Engineer: The target is a ketosteroid isomerase homolog from Promicromonosporaceae. The site is a helical stretch with neighbouring loops and strands, faced by the second and third helices of a minibinder.

Target sequence: MVSTWAGFQAAQRSALAALVAGDPHGFQQLWDHTPDVSLLGAFGGVARGWDEVRDRLAAVAVTYGNGVYRRLDQLDEHVHGDTAWMVHVEEIHSRSATGEREVRERRVTKVYRRGEDGWRIVHMHSDPLVSSSFPDGDDGGNGG

Starting binder: DDDDDDVRRMLRRLARVLRDALANVSRKRRGGGDGDRAEHEIIREFVEVHRFLKKRNLPLADDLRDIMRTYLRDRDAKALRRLVRKFRRKALR

Predicted starting complex, target first:
């Protein structure tokens, strides 16, 4: 595992590109493989502990299939000792089984922990980027 | 031939996992973890079947992906069972 923050972020960018293209393995290896990790994904649901996070990331890769990042805007990056977090907005393009192009915009927060062997992801929260007011945003946000 | 037999076996297994998961959801009242465990098993099985179909370049993989997207969005186990039944009939023709 890469021990510098800059090196870890470069590895993460490559692993994320592979994840949305259908290959979850590189991104899975960047996570801590412990019981205290968690993932709240844009499809909903809660994965707690490495086994569930691992399998949910595999499902994410399947659902994108051949996705490509078109935009990745970093809003915040904070590194304080052995803890870090990042906030970003992303735009991913993929295709449905009927061949329709899908564009997904998401807000993402990731939390990281540095151990003896380098940085690891311990939490990721992602939701759709919707523009409607609470609580009736799903048709407008998902359609747009 | 051998791919058709393997596909039939994998789809039969998927149907069995879903049936067992639905039975567990119907009986759960004791712990909240039973529902989460059933979903985890469903997700795991879908990923395995999809990987099998994709490795063999079978177009059914795209159909299974759409079924999985629908389930993850709606979390409706009864609707999932109906979709998987239709998928199996299509795959076996």
């Amino acid at each position: 595992m890469v021990s510098t923050w800059a090196g870890f972020q470069a590895a993460q960018r490559s692993a994320l590109a592979a994840l949305v293209a259908g290959d979850p393995h590189g991104f899975q290896q960047l996570w801590d493989h412990t019981p205290d990790v968690s993932l709240l994904g844009a499809f909903g649901g809660v994965a707690r502990g490495w086994d569930e996070v691992r399998d949910r990331l595999a499902a994410v890769a399947v659902t994108y299939g051949n996705g490509v990042y078109r935009r990745l805007d970093q809003l915040d990056e904070h590194v304080h000792g052995d803890t870090a977090w990042m906030v970003h907005v992303e735009e991913i393009h993929s295709r449905s089984a009927t061949g329709e192009r899908e564009v997904r915009e998401r807000r993402v927060t990731k939390v990281y922990r540095r151990g003896e062997d380098g940085w690891r992801i311990v939490h990721m929260h992602s939701d759709p980027l919707v523009s409607s007011s609470f609580p009736d945003g799903d048709d407008g946000g998902n359609g747009g | 031939d051998d791919d058709d037999d393997d596909v039939r076996r994998m789809l039969r297994r998927l149907a069995r996992v879903l049936r067992d998961a639905l039975a567990n959801v119907s009986r759960k009242r004791r712990g909240g973890g039973d529902g989460d465990r059933a979903e985890h098993e469903i997700i795991r099985e879908f990923v395995e079947v999809h990987r099998f179909l994709k490795k063999r370049n079978l177009p059914l993989a795209d159909d299974l992906r759409d079924i999985m997207r629908t389930y993850l969005r709606d979390r409706d186990a009864k609707a999932l069972r109906r979709l998987v039944r239709k998928f199996r009939r299509k795959a076996l023709r």

Analyst: All the structures and binding effects here come from computation, not experiment. Each mutant is compared with the template, the best design so far.

Engineer: Binder Met68 rests on target Ala59 and Val62. Does M68I make the binder stick better?

Analyst: Yes, predicted binding improves, and this becomes the template. Ile68 only grazes those residues and Thr63, while binder Ile43 gains contact with target Asp55 and binder Arg73 with target Phe43. The shorter side chain may let the helices settle differently.

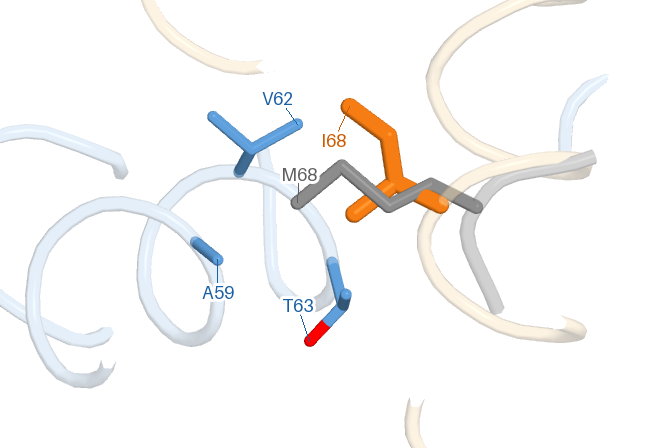
M68I beside target Ala59, Val62 and Thr63, with the old side chain gray, the new one orange and target residues blue. Only one of the repeated predictions is pictured each time, with dashes for its possible hydrogen bonds; some don't hold up in repeat predictions, and the text doesn't count them.

Engineer: Binder Arg44 lies against target Asp55, near Arg54. How does R44Q compare with the template?

Analyst: It is predicted to bind worse. Gln44 hardly reaches Asp55, suggesting that arginine's length and charge help despite the nearby positive charge.

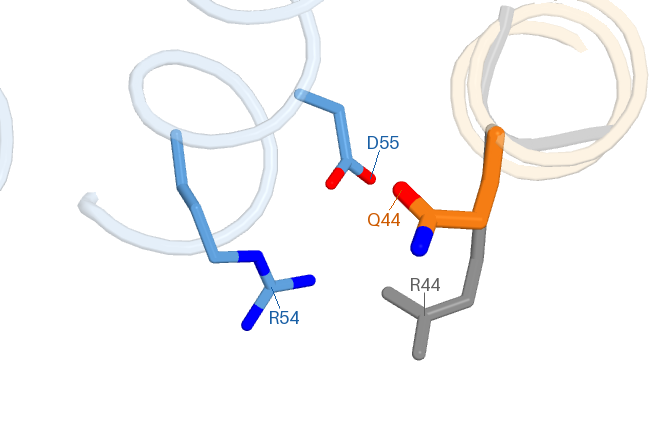
R44Q with target Arg54 and Asp55.

Engineer: Binder Val47 sits on target Ala58 and Ala59. How does V47K alter recognition?

Analyst: Predicted recognition worsens sharply, with no reliable placement of the binder. Burying a charge against two alanines is probably costly.

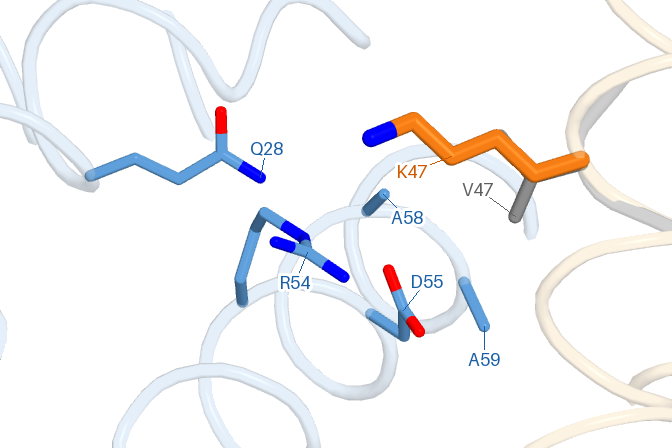
V47K, overlaid on the earlier pose, with target Asp55, Ala58 and Ala59.

Engineer: Binder Ile43 contacts target Asp55 and Arg56. Binder Arg65 hydrogen-bonds to the target backbone around Thr63 and pairs with Glu102, while binder Arg75 brushes the target's Phe43 loop. Does I43E/R65W/R75L help?

Analyst: No, predicted binding is far worse, and the pose is uncertain. Tryptophan likely cannot reproduce Arg65's bonds, but no substitution can be blamed individually.

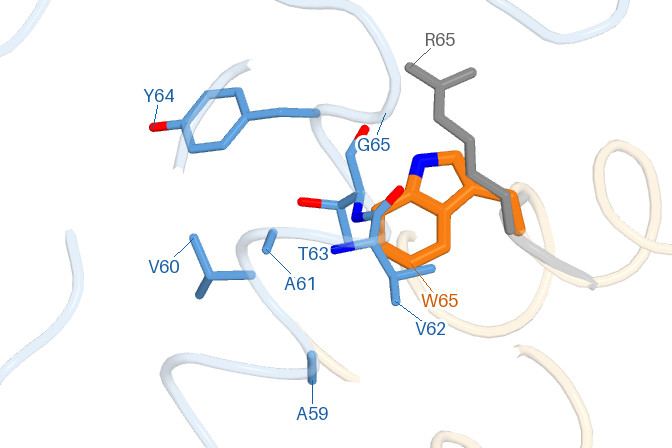
R65W, overlaid on the earlier pose, with target Val62, Thr63 and Tyr64.

Engineer: Binder Arg73 touches target Phe43, near Arg104. How does R73K compare?

Analyst: It binds comparably in the model, so the template stays. Lys73 still touches Phe43, apparently serving just as well.

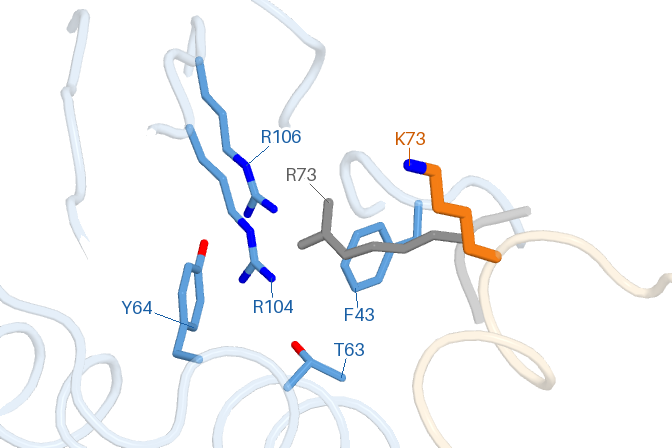
R73K with target Phe43 and Arg104.

Engineer: What does V47L do to recognition, replacing the valine over target Ala58 and Ala59?

Analyst: Predicted recognition is essentially unchanged, and valine stays. Leu47 covers both alanines and reaches target Asp55, though some contacts elsewhere are lost. The patch seems to accept another nonpolar residue where it rejects lysine.

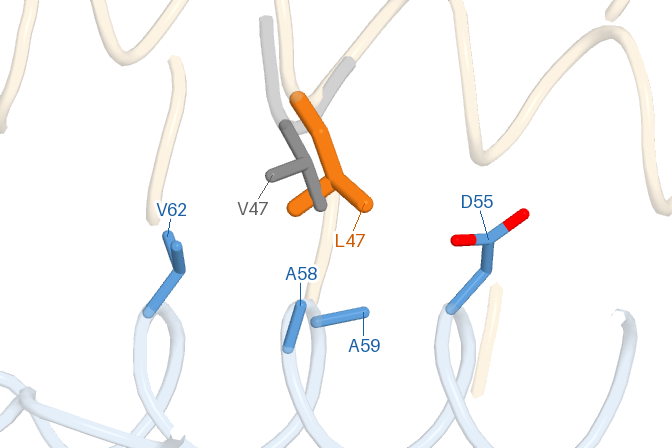
V47L with target Asp55, Ala58 and Ala59.

Engineer: Binder Asp36 has no stable contact with the target. Does D36R strengthen binding?

Analyst: Yes, predicted binding improves, making this the template. Arg36 lies against target Val46 and Arg48 and forms a salt bridge with Glu52. Its reach and reversed charge probably extend the interface.

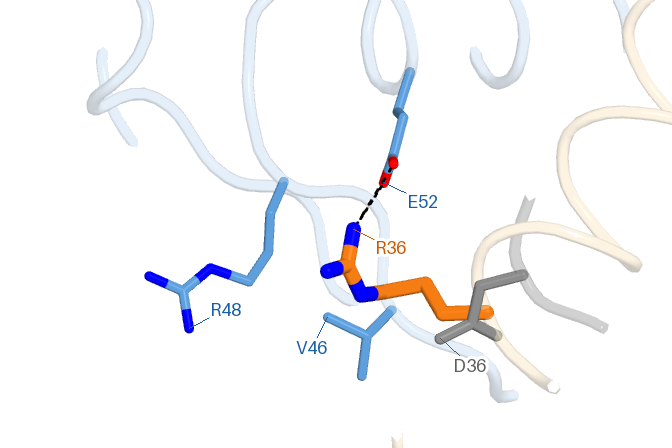
D36R with target Val46, Arg48 and Glu52.

Engineer: Binder His40 touches target Asp51 and Glu52 and hydrogen-bonds to Asp55. Binder Arg65 and Arg75 bond to the target backbone, around Thr63 and at Phe43 and Gly44 respectively. How does H40R/R65Q/R75Q compare?

Analyst: It is predicted to bind far worse. Arg40 loses the Asp55 bond and approaches target Arg54, Gln65 keeps a backbone bond only to Thr63, and Gln75 disengages. Any of these losses could contribute.

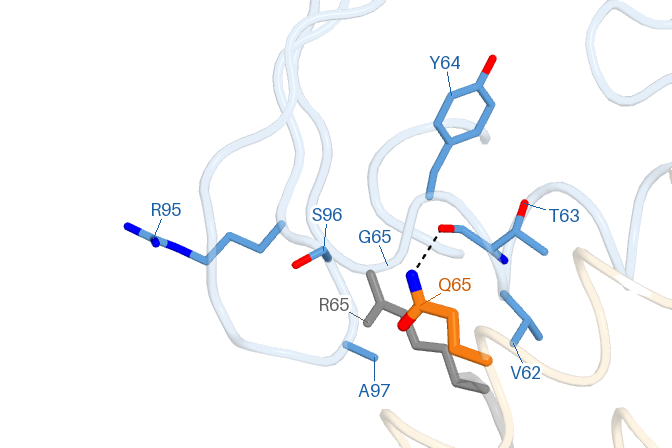
R65Q with target Val62, Thr63, Tyr64 and Arg95.

Engineer: Binder Glu39 pairs with target Arg56, binder Ile43 contacts Asp55 and Arg56, and binder Arg44 touches Asp55. How does E39M/I43A/R44L affect recognition?

Analyst: Modelled recognition is much poorer, and no dependable pose emerges. Removing both charges while shrinking Ile43 plausibly strips away complementarity, though their shares are unknown.

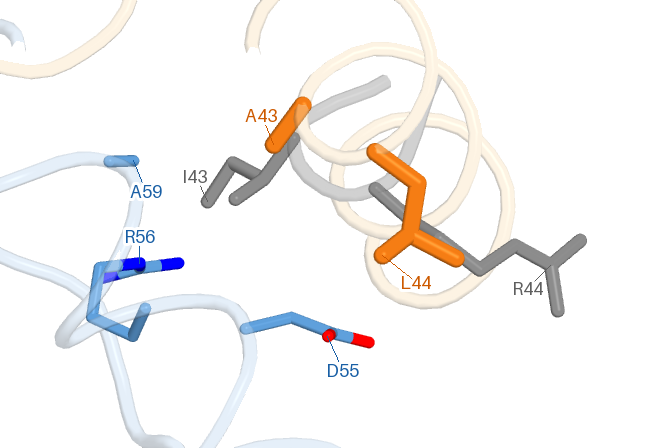
I43A and R44L with target Asp55, Arg56 and Ala59.

Engineer: Binder Arg73 now only skims target Phe43. Does R73A improve binding?

Analyst: No, predicted binding stays roughly where it was, as does the template. Ala73 also skims Phe43, so the long side chain appears dispensable.

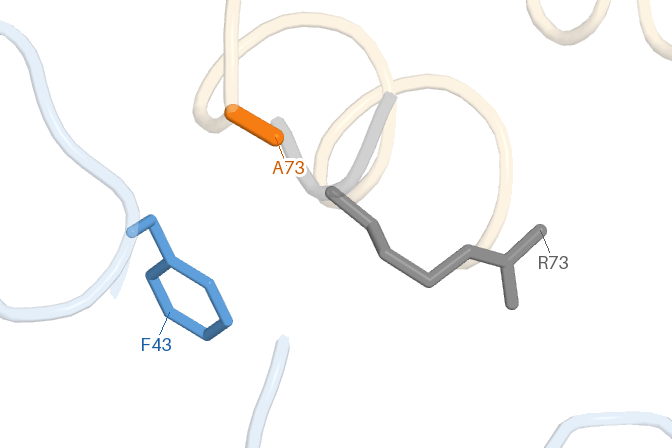
R73A with target Phe43.

Engineer: Binder Arg69 contacts target Thr63, bonds to its backbone and pairs with Glu102, close to Arg104. How does R69K compare?

Analyst: It is expected to bind comparably and is not kept. Lys69 trades the backbone bond for contact with target Phe43. It retains both the Glu102 salt bridge and the like charge near Arg104, which may explain the tie.

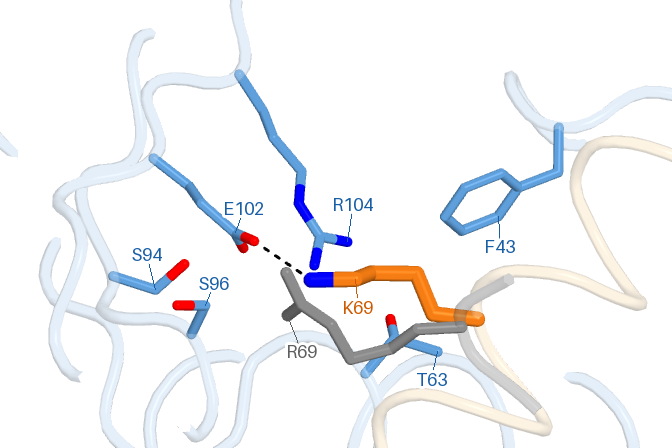
R69K with target Phe43, Thr63, Glu102 and Arg104.

Engineer: And how does R69E, replacing that same arginine near target Glu102 and Arg104, alter recognition?

Analyst: Predicted recognition improves, and this becomes the template. Glu69 touches target Phe43 and Thr63 and forms a salt bridge with Arg104, while binder Arg44 gains one with target Asp55. Turning repulsion from Arg104 into attraction seems to outweigh losing Glu102.

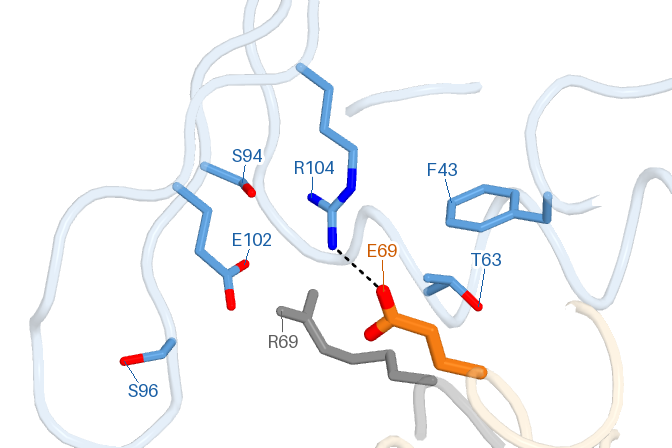
R69E with target Phe43, Thr63, Glu102 and Arg104.

Engineer: Binder Asp62 rests on target Ala97. Does D62N tighten binding?

Analyst: No, predicted binding is about level, so the template stands. Asn62 makes the same contact, which evidently needs no charge.

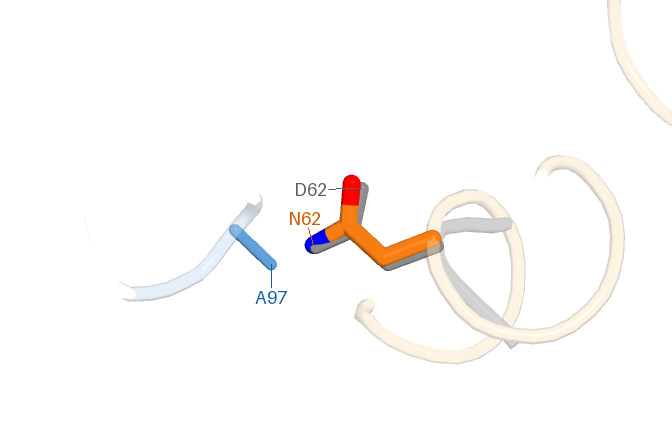
D62N with target Ala97.

Engineer: Binder His40 lies against target Asp51 and Glu52, hydrogen-bonded to Asp55. How does H40K compare?

Analyst: It is predicted to bind far worse. Lys40 touches only Glu52, and binder Arg44 also loses Asp55. Even amid acidic residues, a well-placed hydrogen bond seems worth more than positive charge.

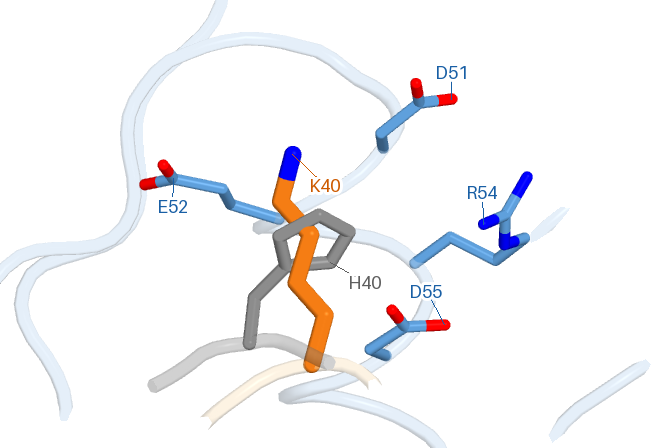
H40K with target Asp51, Glu52 and Asp55.

Engineer: Binder Lys54 makes no lasting target contact. How does K54L affect recognition?

Analyst: Modelled recognition is about the same, and lysine stays. Leu54 is equally unengaged, probably lying outside the interface.

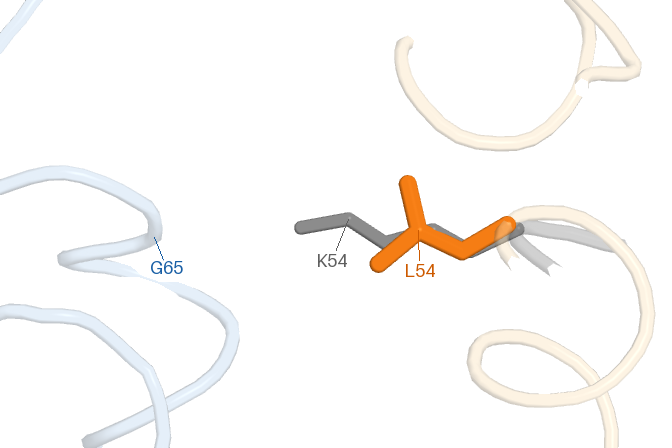
K54L with target Gly65.

Engineer: Binder Glu69 touches target Phe43 and Thr63 and pairs with Arg104. Does E69Q make the binder stick better?

Analyst: No, predicted binding worsens. Gln69 keeps only Thr63. Since glutamine is similar in size but neutral, the negative charge is likely what counts.

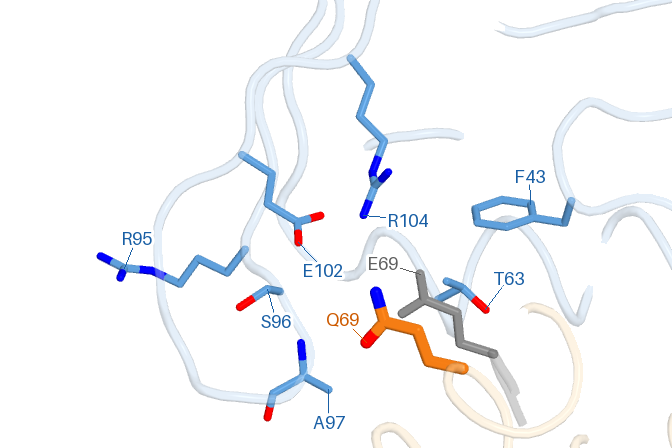
E69Q with target Phe43, Thr63 and Arg104.

Engineer: Binder Ile43 contacts target Asp55, while binder Arg51 and Asp63 have no steady partners. How does I43F/R51N/D63V compare?

Analyst: It is predicted to bind better and becomes the template. The binder's new Phe43 spans target Asp55, Arg56 and Ala59, Asn51 grazes target Val62, and Val63 stays clear. Binder Ile68 and Leu72 also gain packing on the target helix. The ring may fill the interface better, but its effect is not isolated.

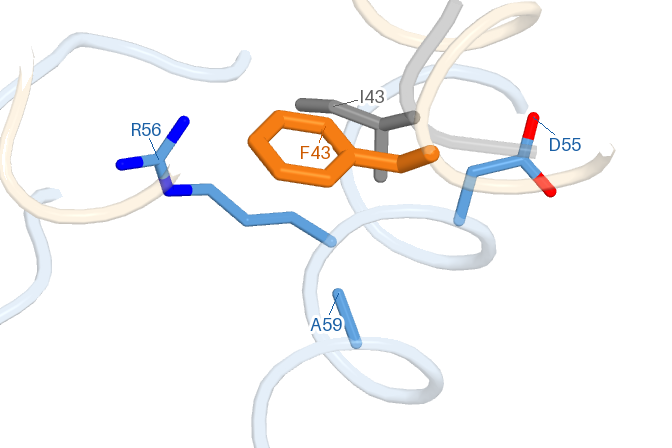
I43F with target Asp55, Arg56 and Ala59.

Engineer: Binder Gly33 has no steady contact, binder His40 touches target Asp51 and Glu52 and bonds to Asp55, and binder Asp62 meets target Ala97. How does G33V/H40S/D62N alter recognition?

Analyst: Predicted recognition improves, and all three are kept. Val33 remains unengaged, Ser40 preserves the Asp55 hydrogen bond, and Asn62 stays on Ala97. Binder Arg36 gains packing against target Val46, Arg48 and Glu52, perhaps because serine leaves room. D62N alone made little difference earlier, but the credit cannot be assigned.

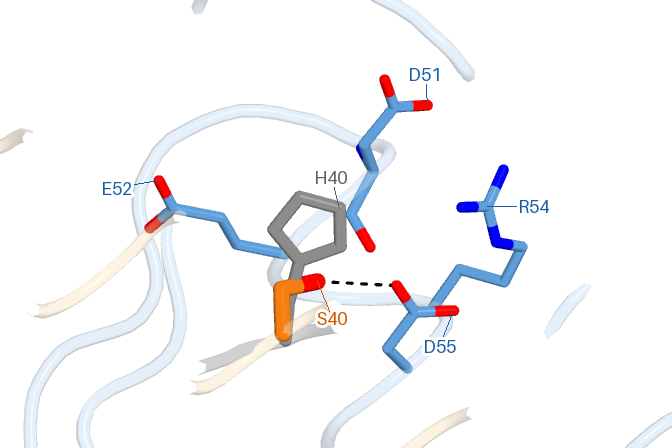
H40S with target Asp51, Glu52 and Asp55.

Engineer: Which design comes out best overall?

Analyst: That last mutant, which is predicted to bind far better than the start and has a confidently modelled interface. It carries G33V/D36R/H40S/I43F/R51N/D62N/D63V/M68I/R69E.

Final binder: DDDDDDVRRMLRRLARVLRDALANVSRKRRGGVDGRRAESEIFREFVEVHNFLKKRNLPLANVLRDIIETYLRDRDAKALRRLVRKFRRKALR

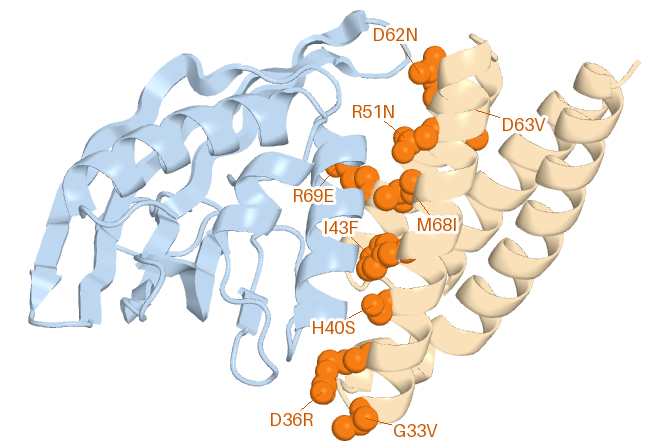
The final complex, with the target pale blue, the binder pale orange and side chains that differ from the start as orange spheres.

Engineer: So what does this target want from a binder?

Analyst: The predictions favor a nonpolar centre over the target helix from Ala58 to Thr63, supplied by valine or leucine at binder position 47, isoleucine at 68 and the unvaried Leu72. Phenylalanine at binder position 43 fits too, though it arrives with other substitutions.

Around that centre they favor matched polar partners: binder Arg36 for target Glu52, binder Arg44 for target Asp55, and binder Glu69 for target Arg104. Binder position 40 suits histidine or serine, hydrogen-bonded to Asp55. Binder Glu39, paired with target Arg56, and binder Arg65, bonded to the target backbone, look worth keeping, although neither is changed alone. Binder positions 54, 62 and 73 tolerate the substitutions tried.

The predictions argue against lysine at binder position 47 or 40, and against swapping the charged residues at 44 or 69 for glutamine.